# Interface edits in a minibinder against archaeal desampylase

Target, desampylase from Archaea (possibly a single domain): MEPQMNADERRLNVSYQEKSRLFSSLRIEELRIPRTELDLIQAELEENKPYEACGVLIGNIDGMITHVEKALHIRNVKRTHSSFELDPKEHYNAWNEAEKNGKEIVGVYHTHPVSSAVPSLWDRETMENAPSVWLIAGADGMRAYIWENGLKSVKIIDV

Starting binder, 72 residues: MTEEERDLYRYQALRFIQLLRSAARKGLISEEEAKRQLARLKDLHENDQKAFYAEIEKIAKEFGELPPIPLR

Co-folded model of the target and the binder:
Amino acid sequence: MEPQMNADERRLNVSYQEKSRLFSSLRIEELRIPRTELDLIQAELEENKPYEACGVLIGNIDGMITHVEKALHIRNVKRTHSSFELDPKEHYNAWNEAEKNGKEIVGVYHTHPVSSAVPSLWDRETMENAPSVWLIAGADGMRAYIWENGLKSVKIIDV
Amino acid sequence: MTEEERDLYRYQALRFIQLLRSAARKGLISEEEAKRQLARLKDLHENDQKAFYAEIEKIAKEFGELPPIPLR
Repeated sequence: MEPQMNADERRLNVSYQEKSRLFSSLRIEELRIPRTELDLIQAELEENKPYEACGVLIGNIDGMITHVEKALHIRNVKRTHSSFELDPKEHYNAWNEAEKNGKEIVGVYHTHPVSSAVPSLWDRETMENAPSVWLIAGADGMRAYIWENGLKSVKIIDV
Repeated sequence: MTEEERDLYRYQALRFIQLLRSAARKGLISEEEAKRQLARLKDLHENDQKAFYAEIEKIAKEFGELPPIPLR
């Protein structure tokens, strides 16, 4: 089919509302992640109190299963207790390195040093516009989510 | 170019990359087309930085204003 890419074929011609839908519909049921990577995230939660730590999950998606190879810490450019923002340079570099190794960024993680692993209002608005799995490490443990016409739980399976 | 200006291009590139992957997963474009477009961006980034930034500007114009990246 490669020879049939014609000049009339467009990238994406979407409205503002359709762009939101492109990011909001994932079909992921499981997040499989090494225990060692979960331990690293837990350590980041403890080490960065009272601020949120954050990063990306690198691996591959196979059907409804997200396979994490590595949790990569990324500098949080916001220094608040209830929000985070991934450093854009480190985020792009992580994508570029993952692509070089035949991997992709399959999710985002962040920590709640004081509250539970339930998404805040800000987290939910962010998830609506980000078509990836979210892992939150909170005071009460870790939970994973996707946005699929609303917030949905994803099962964490440590490997 | 300043790092702040480069950050704006990085945000736009990351949003487009996410959009391509989502579109392919939803069947709006083929996986092969998504891979082709990602490979083109990677080639520009590695071999022609000026063209990379110009391509990102073109993409931003074609799709209008992208939603804010909540994780700026």

The site centres on a helical stretch of the target that presents P88, K89, H91, Y92, W95, N96 and E99. Beside it lie the target's strand residues I61 and I105 and loop residues including L22, L26, E104 and P131. The binder has three helices and makes most of its starting contacts through helix 1.

Every effect described here is computed from modelled structures, and neither the structures nor the effects have been confirmed by experiment. Each variant is built from and compared with the current lead, the best design up to that point.

## 1. Variant L14M

Binder L14, in helix 1, rests against target H91 and Y92. Replacing it with methionine has a negative predicted effect. M14 keeps both contacts and reaches target W95, but the binder shifts, and its D7 and R10 lose their packing at target P88 and K89. The longer side chain may gain reach at the expense of the helix's seating.

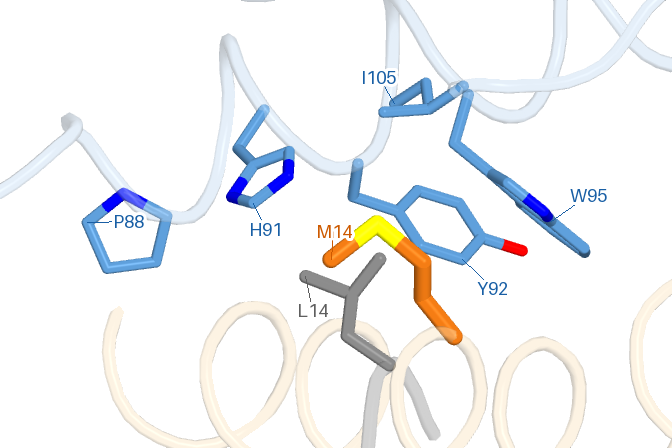
L14M, with the old side chain in gray, the new one in orange and target residues, including H91, Y92 and W95, in blue. Only one of the repeated predictions is pictured each time, with dashes for its possible hydrogen bonds; some don't hold up in repeat predictions, and the text doesn't count them.

## 2. Variant D7G

This edit removes the side chain of binder D7, which touches target P88 from early in helix 1. The predicted effect is strongly negative. The binder can no longer be placed reliably, so its contacts cannot be read. Glycine probably both gives up the proline contact and loosens the helix.

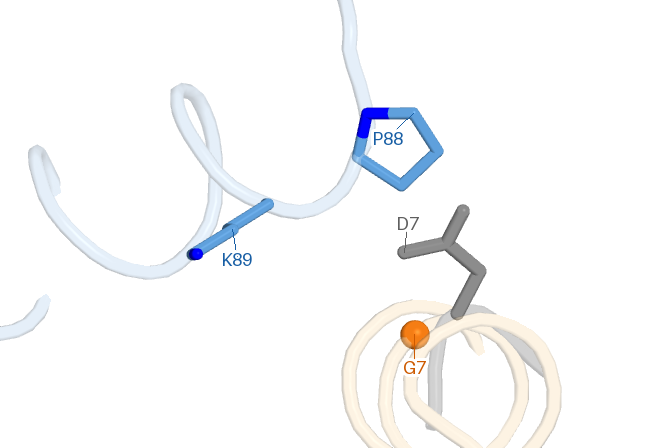
D7G, overlaid on the earlier design's pose, near target P88 and K89.

## 3. Variant Q18Y

Binder Q18, a helix 1 residue lying against target P131, becomes tyrosine. The predicted effect is strongly positive, and this variant becomes the current lead. Y18 retains the P131 contact, packs against target H91 and I105, and forms a hydrogen bond to H91. Tyrosine seems to suit this partly polar patch by pairing a broad ring with a hydroxyl group.

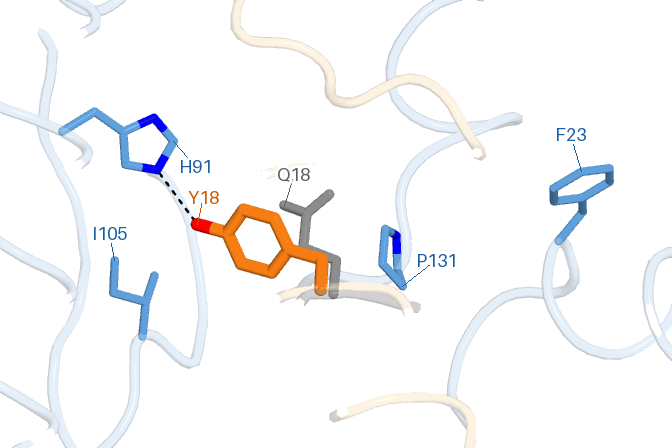
Q18Y among target F23, H91, I105 and P131.

## 4. Variant R25M, R72D

Binder R25, in helix 1, lies against target L26 and I61 and forms a salt bridge with E104, while binder R72, at the C terminus, pairs with target E85. Together the edits have a strongly negative predicted effect. M25 preserves the packing, but D72 only grazes target K78 and E85, and both salt bridges disappear. Lost charge pairing is a likely cause, although the two edits' shares cannot be separated.

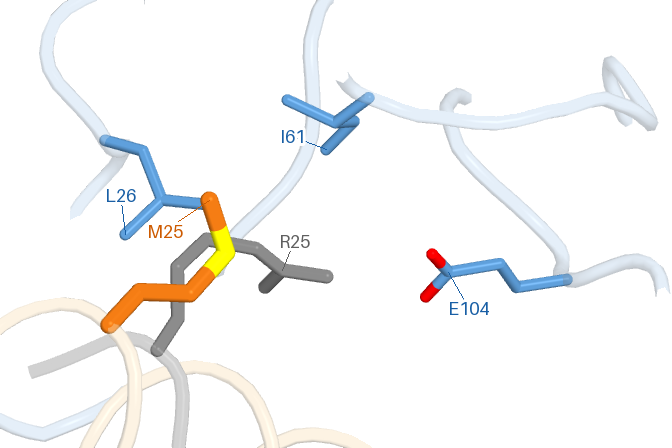
R25M beside target L26, I61 and E104.

## 5. Variant L38R

In helix 2, binder L38 contacts target W95. Arginine here has a positive predicted effect and joins Y18 in the current lead. R38 still lies against W95 and adds a salt bridge to target E99, while binder R21 gains a hydrogen bond to the backbone of target I105. Arginine's hydrocarbon stem plausibly stands in for leucine, leaving its charged tip to meet the neighbouring acid.

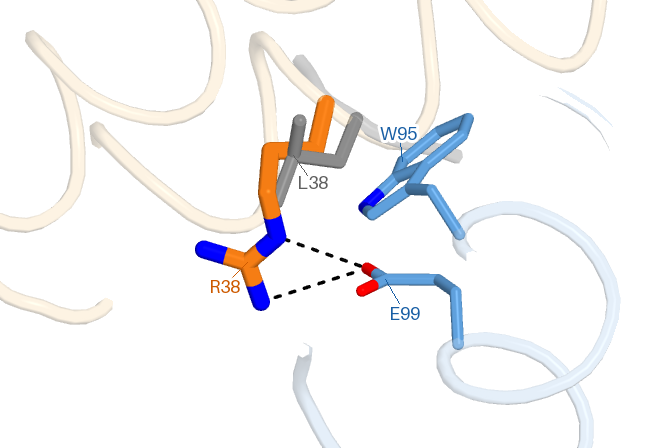
L38R with target W95 and E99.

## 6. Variant R10K

Binder R10 stretches from helix 1 across target P88, K89 and Y92, with its charge close to the like charge of K89. With lysine, the predicted effect is negative. K10 keeps only the Y92 contact. Since the charge is unchanged, the cost probably comes from covering less of the target helix.

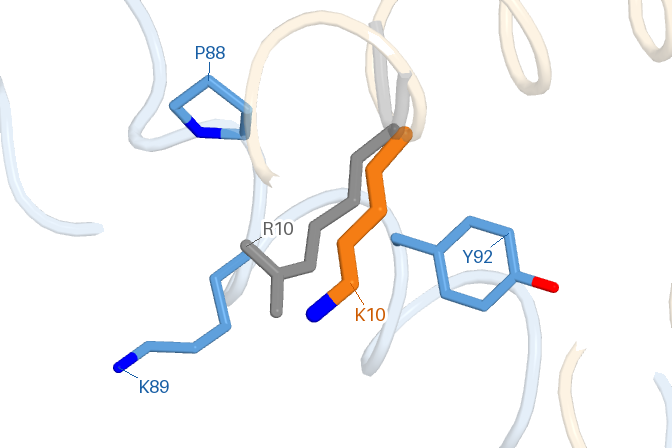
R10K facing target P88, K89 and Y92.

## 7. Variant E55T

Threonine replaces binder E55, a helix 3 residue that forms a salt bridge with target R11. The predicted effect is neutral, and the edit is not kept. T55 makes no consistent contact with the target, which suggests that this salt bridge contributes little, as is common for ion pairs exposed to water.

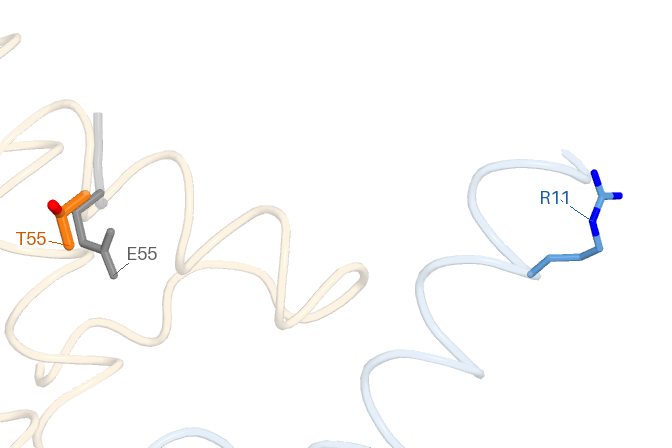
E55T near target R11.

## 8. Variant I17R, K26M

Both edits fall in helix 1, where binder I17 touches target W95 and binder K26 forms hydrogen bonds with target S24, including its backbone. The pair's predicted effect is strongly negative. R17 lies against target Y92 and W95 and bonds to N96, while binder K42 loses its own hydrogen bond to N96. M26 trades its hydrogen bonds for packing against target R21 and L22. Either a charge crowded against the aromatic rings or the lost polar contacts could be responsible.

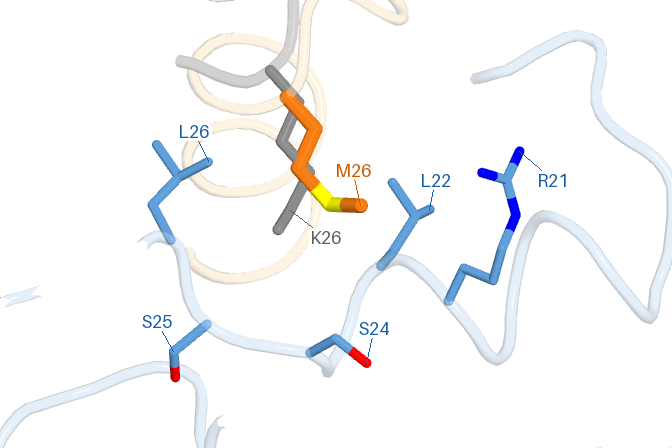
K26M beside target R21, L22 and S24.

## 9. Variant R10Y, L66P

Binder R10 covers target P88, K89 and Y92, whereas binder L66 sits in a loop without lasting target contact. The combined predicted effect is positive, and both edits enter the current lead. Y10 covers the same three residues without placing a like charge by K89, and P66 remains off the target. The binder shifts, and its E65 gains a hydrogen bond to target S20. Relief of repulsion may help, as may a stiffer loop, but neither edit is tested alone.

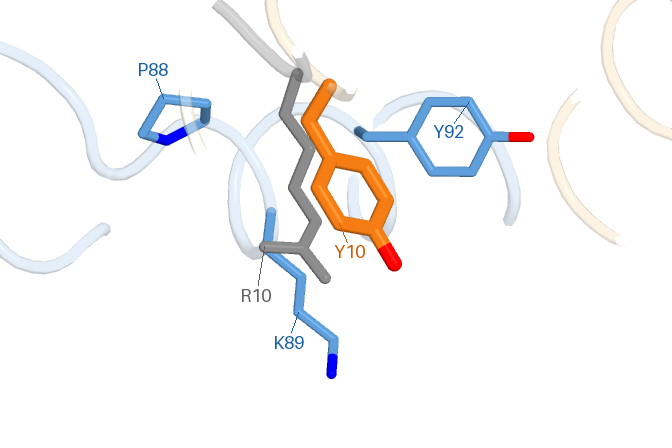
R10Y facing target P88, K89 and Y92.

## 10. Variant I17V

Binder I17 now touches both Y92 and W95 of the target. Shortening it to valine leaves the prediction essentially unchanged, so isoleucine stays. V17 contacts only W95. Its loss of Y92 may be tolerated because binder Y10, A13 and L14 already cover that ring.

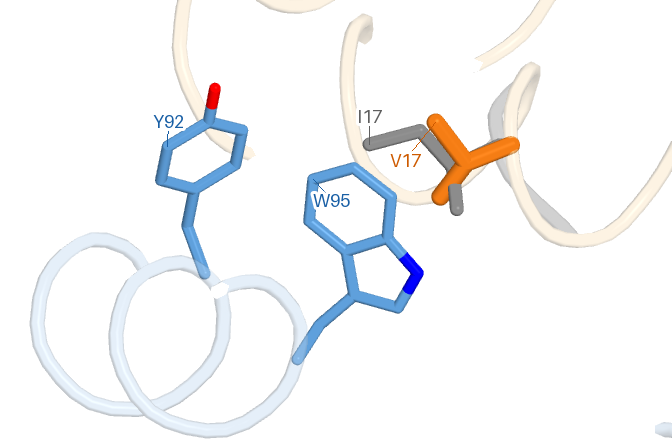
I17V against target Y92 and W95.

## 11. Variant L8I

Binder L8, in helix 1, has no regular partner on the target. The predicted effect of isoleucine is neutral, and the current lead stands. I8 finds no partner either, so this conservative exchange probably leaves the interface undisturbed.

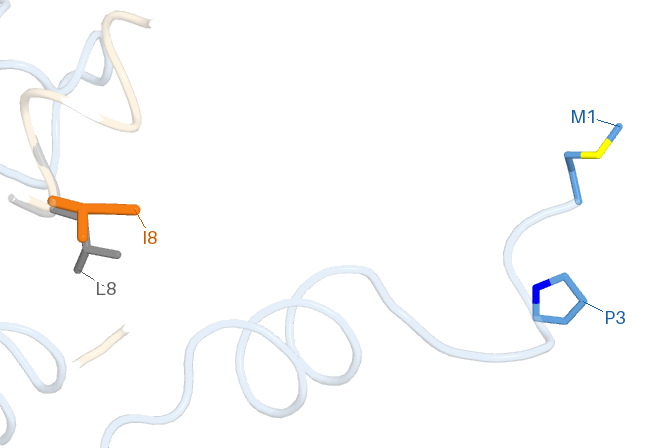
L8I with target M1 and P3.

## 12. Variant L19V

Binder L19 rests against target L22 from helix 1. Valine makes no appreciable difference to the prediction and is not carried forward. V19 meets target F23 instead, and one nonpolar contact apparently compensates for the other.

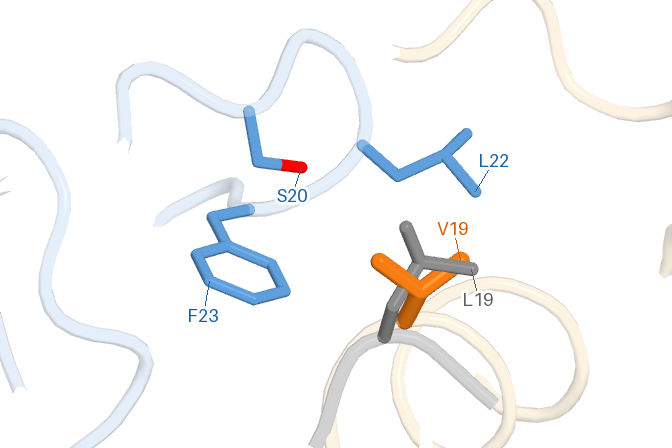
L19V near target S20, L22 and F23.

## 13. Variant D7N

Asparagine replaces binder D7, the neighbour of target P88. Here the predicted effect is neutral, and aspartate is retained. N7 has a similar size and preserves the proline contact. Read alongside D7G, this suggests that having a side chain matters more at this position than having a negative charge.

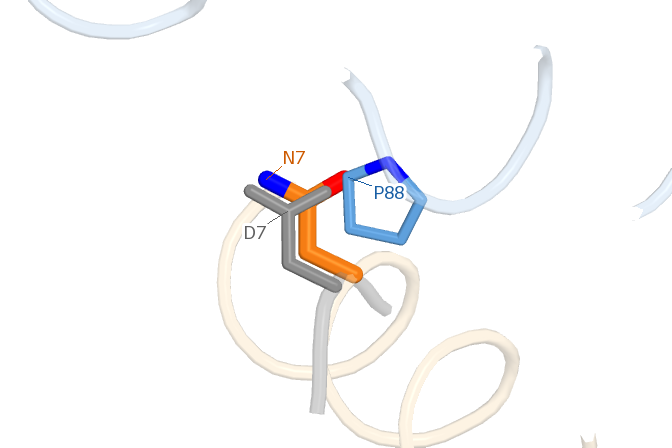
D7N beside target P88.

## 14. Variant D7E, K42E

Binder D7 touches target P88, and binder K42, in helix 2, touches target N96. Changing both to glutamate has a strongly negative predicted effect. Each keeps its partner, but E7 comes close to the like charge of target D87. The binder shifts, separating its Y18 from target I105 and its R25 from target L26. Repulsion at D87 may contribute, as may the charge reversal facing a target helix that carries E99, but the cause is unresolved.

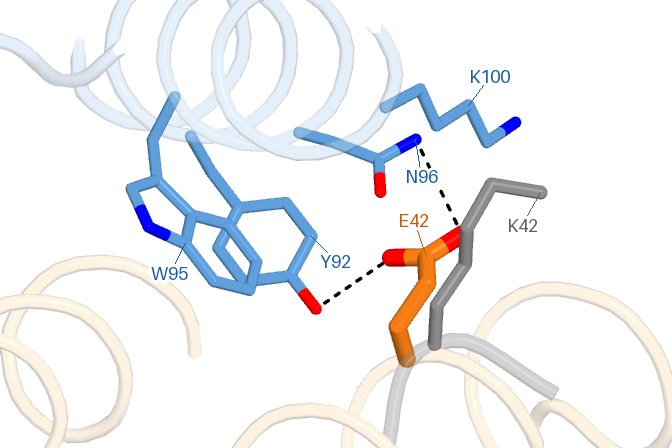
K42E with target Y92, W95, N96 and K100.

## 15. Variant E4M

Binder E4, near the start of helix 1, makes no persistent target contact. Methionine has a neutral predicted effect and is not adopted. M4 reaches target D8 and E9, and binder L8 picks up target L12. These added contacts near the target's N terminus may be too peripheral to matter.

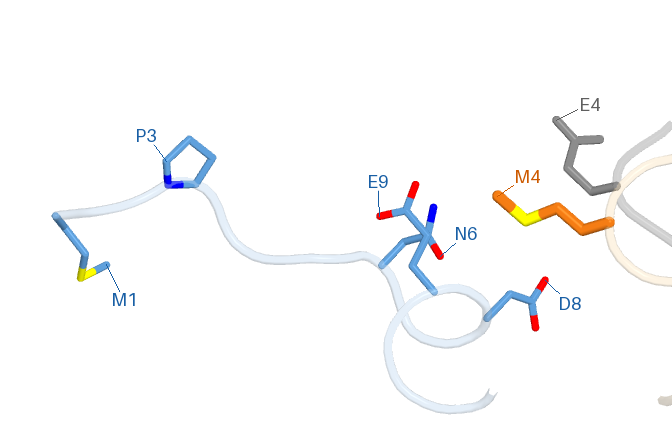
E4M near target N6, D8 and E9.

## 16. Variant D7E, Y18K

Binder D7 lies against target P88, while binder Y18 packs against target H91 and I105 and forms a hydrogen bond to H91. The predicted effect of editing both is strongly negative. E7 keeps the proline contact, but K18 touches only target F23, and the binder changes position. Losing the tyrosine is a plausible cause, given the result for Q18Y. However, D7E appears in both this variant and variant 14, so it may share the cost.

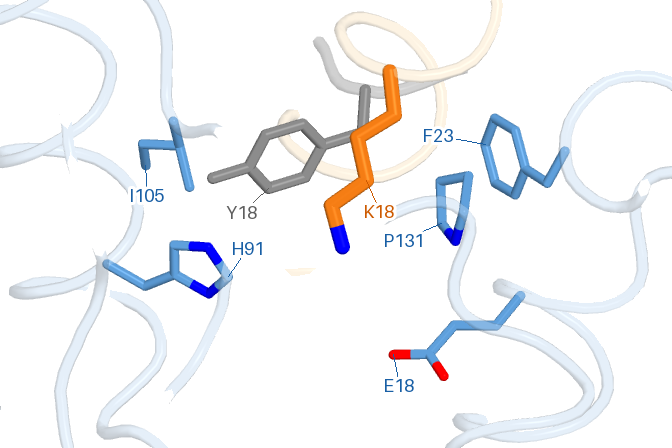
Y18K among target F23, H91, I105 and P131.

## 17. Variant I17F

Phenylalanine replaces binder I17 against target Y92 and W95. The predicted effect is neutral, leaving the current lead in place. F17 touches the same two rings, while binder Y18 exchanges its contact with target I105 for one with W95. Together with I17V, this suggests that position 17 accepts nonpolar side chains of quite different sizes.

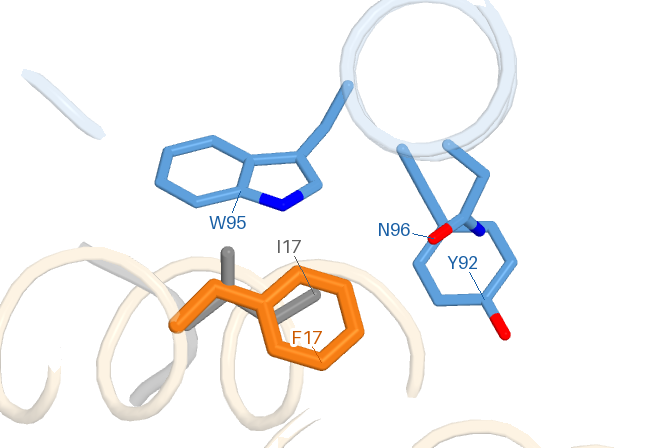
I17F against target Y92, W95 and N96.

## The best design

The best design overall is variant 9, which carries R10Y, Q18Y, L38R and L66P. It ranks far above the starting binder, and its interface is predicted with confidence.

Final sequence: MTEEERDLYYYQALRFIYLLRSAARKGLISEEEAKRQRARLKDLHENDQKAFYAEIEKIAKEFGEPPPIPLR

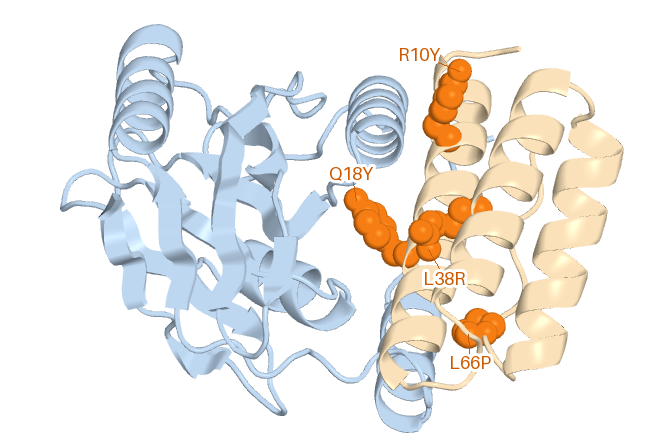
The final complex, with the target in pale blue, the binder in pale orange and the side chains that differ from the start as orange spheres.

## What the target wants from a binder

The predictions favor a binder helix that covers target P88, H91, Y92 and W95 with nonpolar and aromatic side chains. The clearest preference is for tyrosine at binder position 18, where it can both pack against and hydrogen bond to target H91. Binder position 10 appears to need enough breadth to span target P88, K89 and Y92, which tyrosine supplies without a positive charge. Position 14 prefers leucine to methionine, position 17 accepts valine, isoleucine or phenylalanine, and position 7 is served by aspartate or asparagine.

Around this core, the predictions favor arginines that reach the target's acids. Binder R38 pairs with target E99 while lying against W95, and binder R21 and R25 pair with target E104, although only R38 is tested in isolation. The edits tried at binder positions 4, 8, 19 and 55 matter little, even when they add or remove contacts.

The predictions argue against glycine at binder position 7 and lysine at position 10. They also strongly disfavor the pairs R25M with R72D, I17R with K26M, and D7E with either K42E or Y18K. Although individual causes remain uncertain, those pairs suggest caution about removing basic residues that face the target's acids or placing charges against its aromatic core.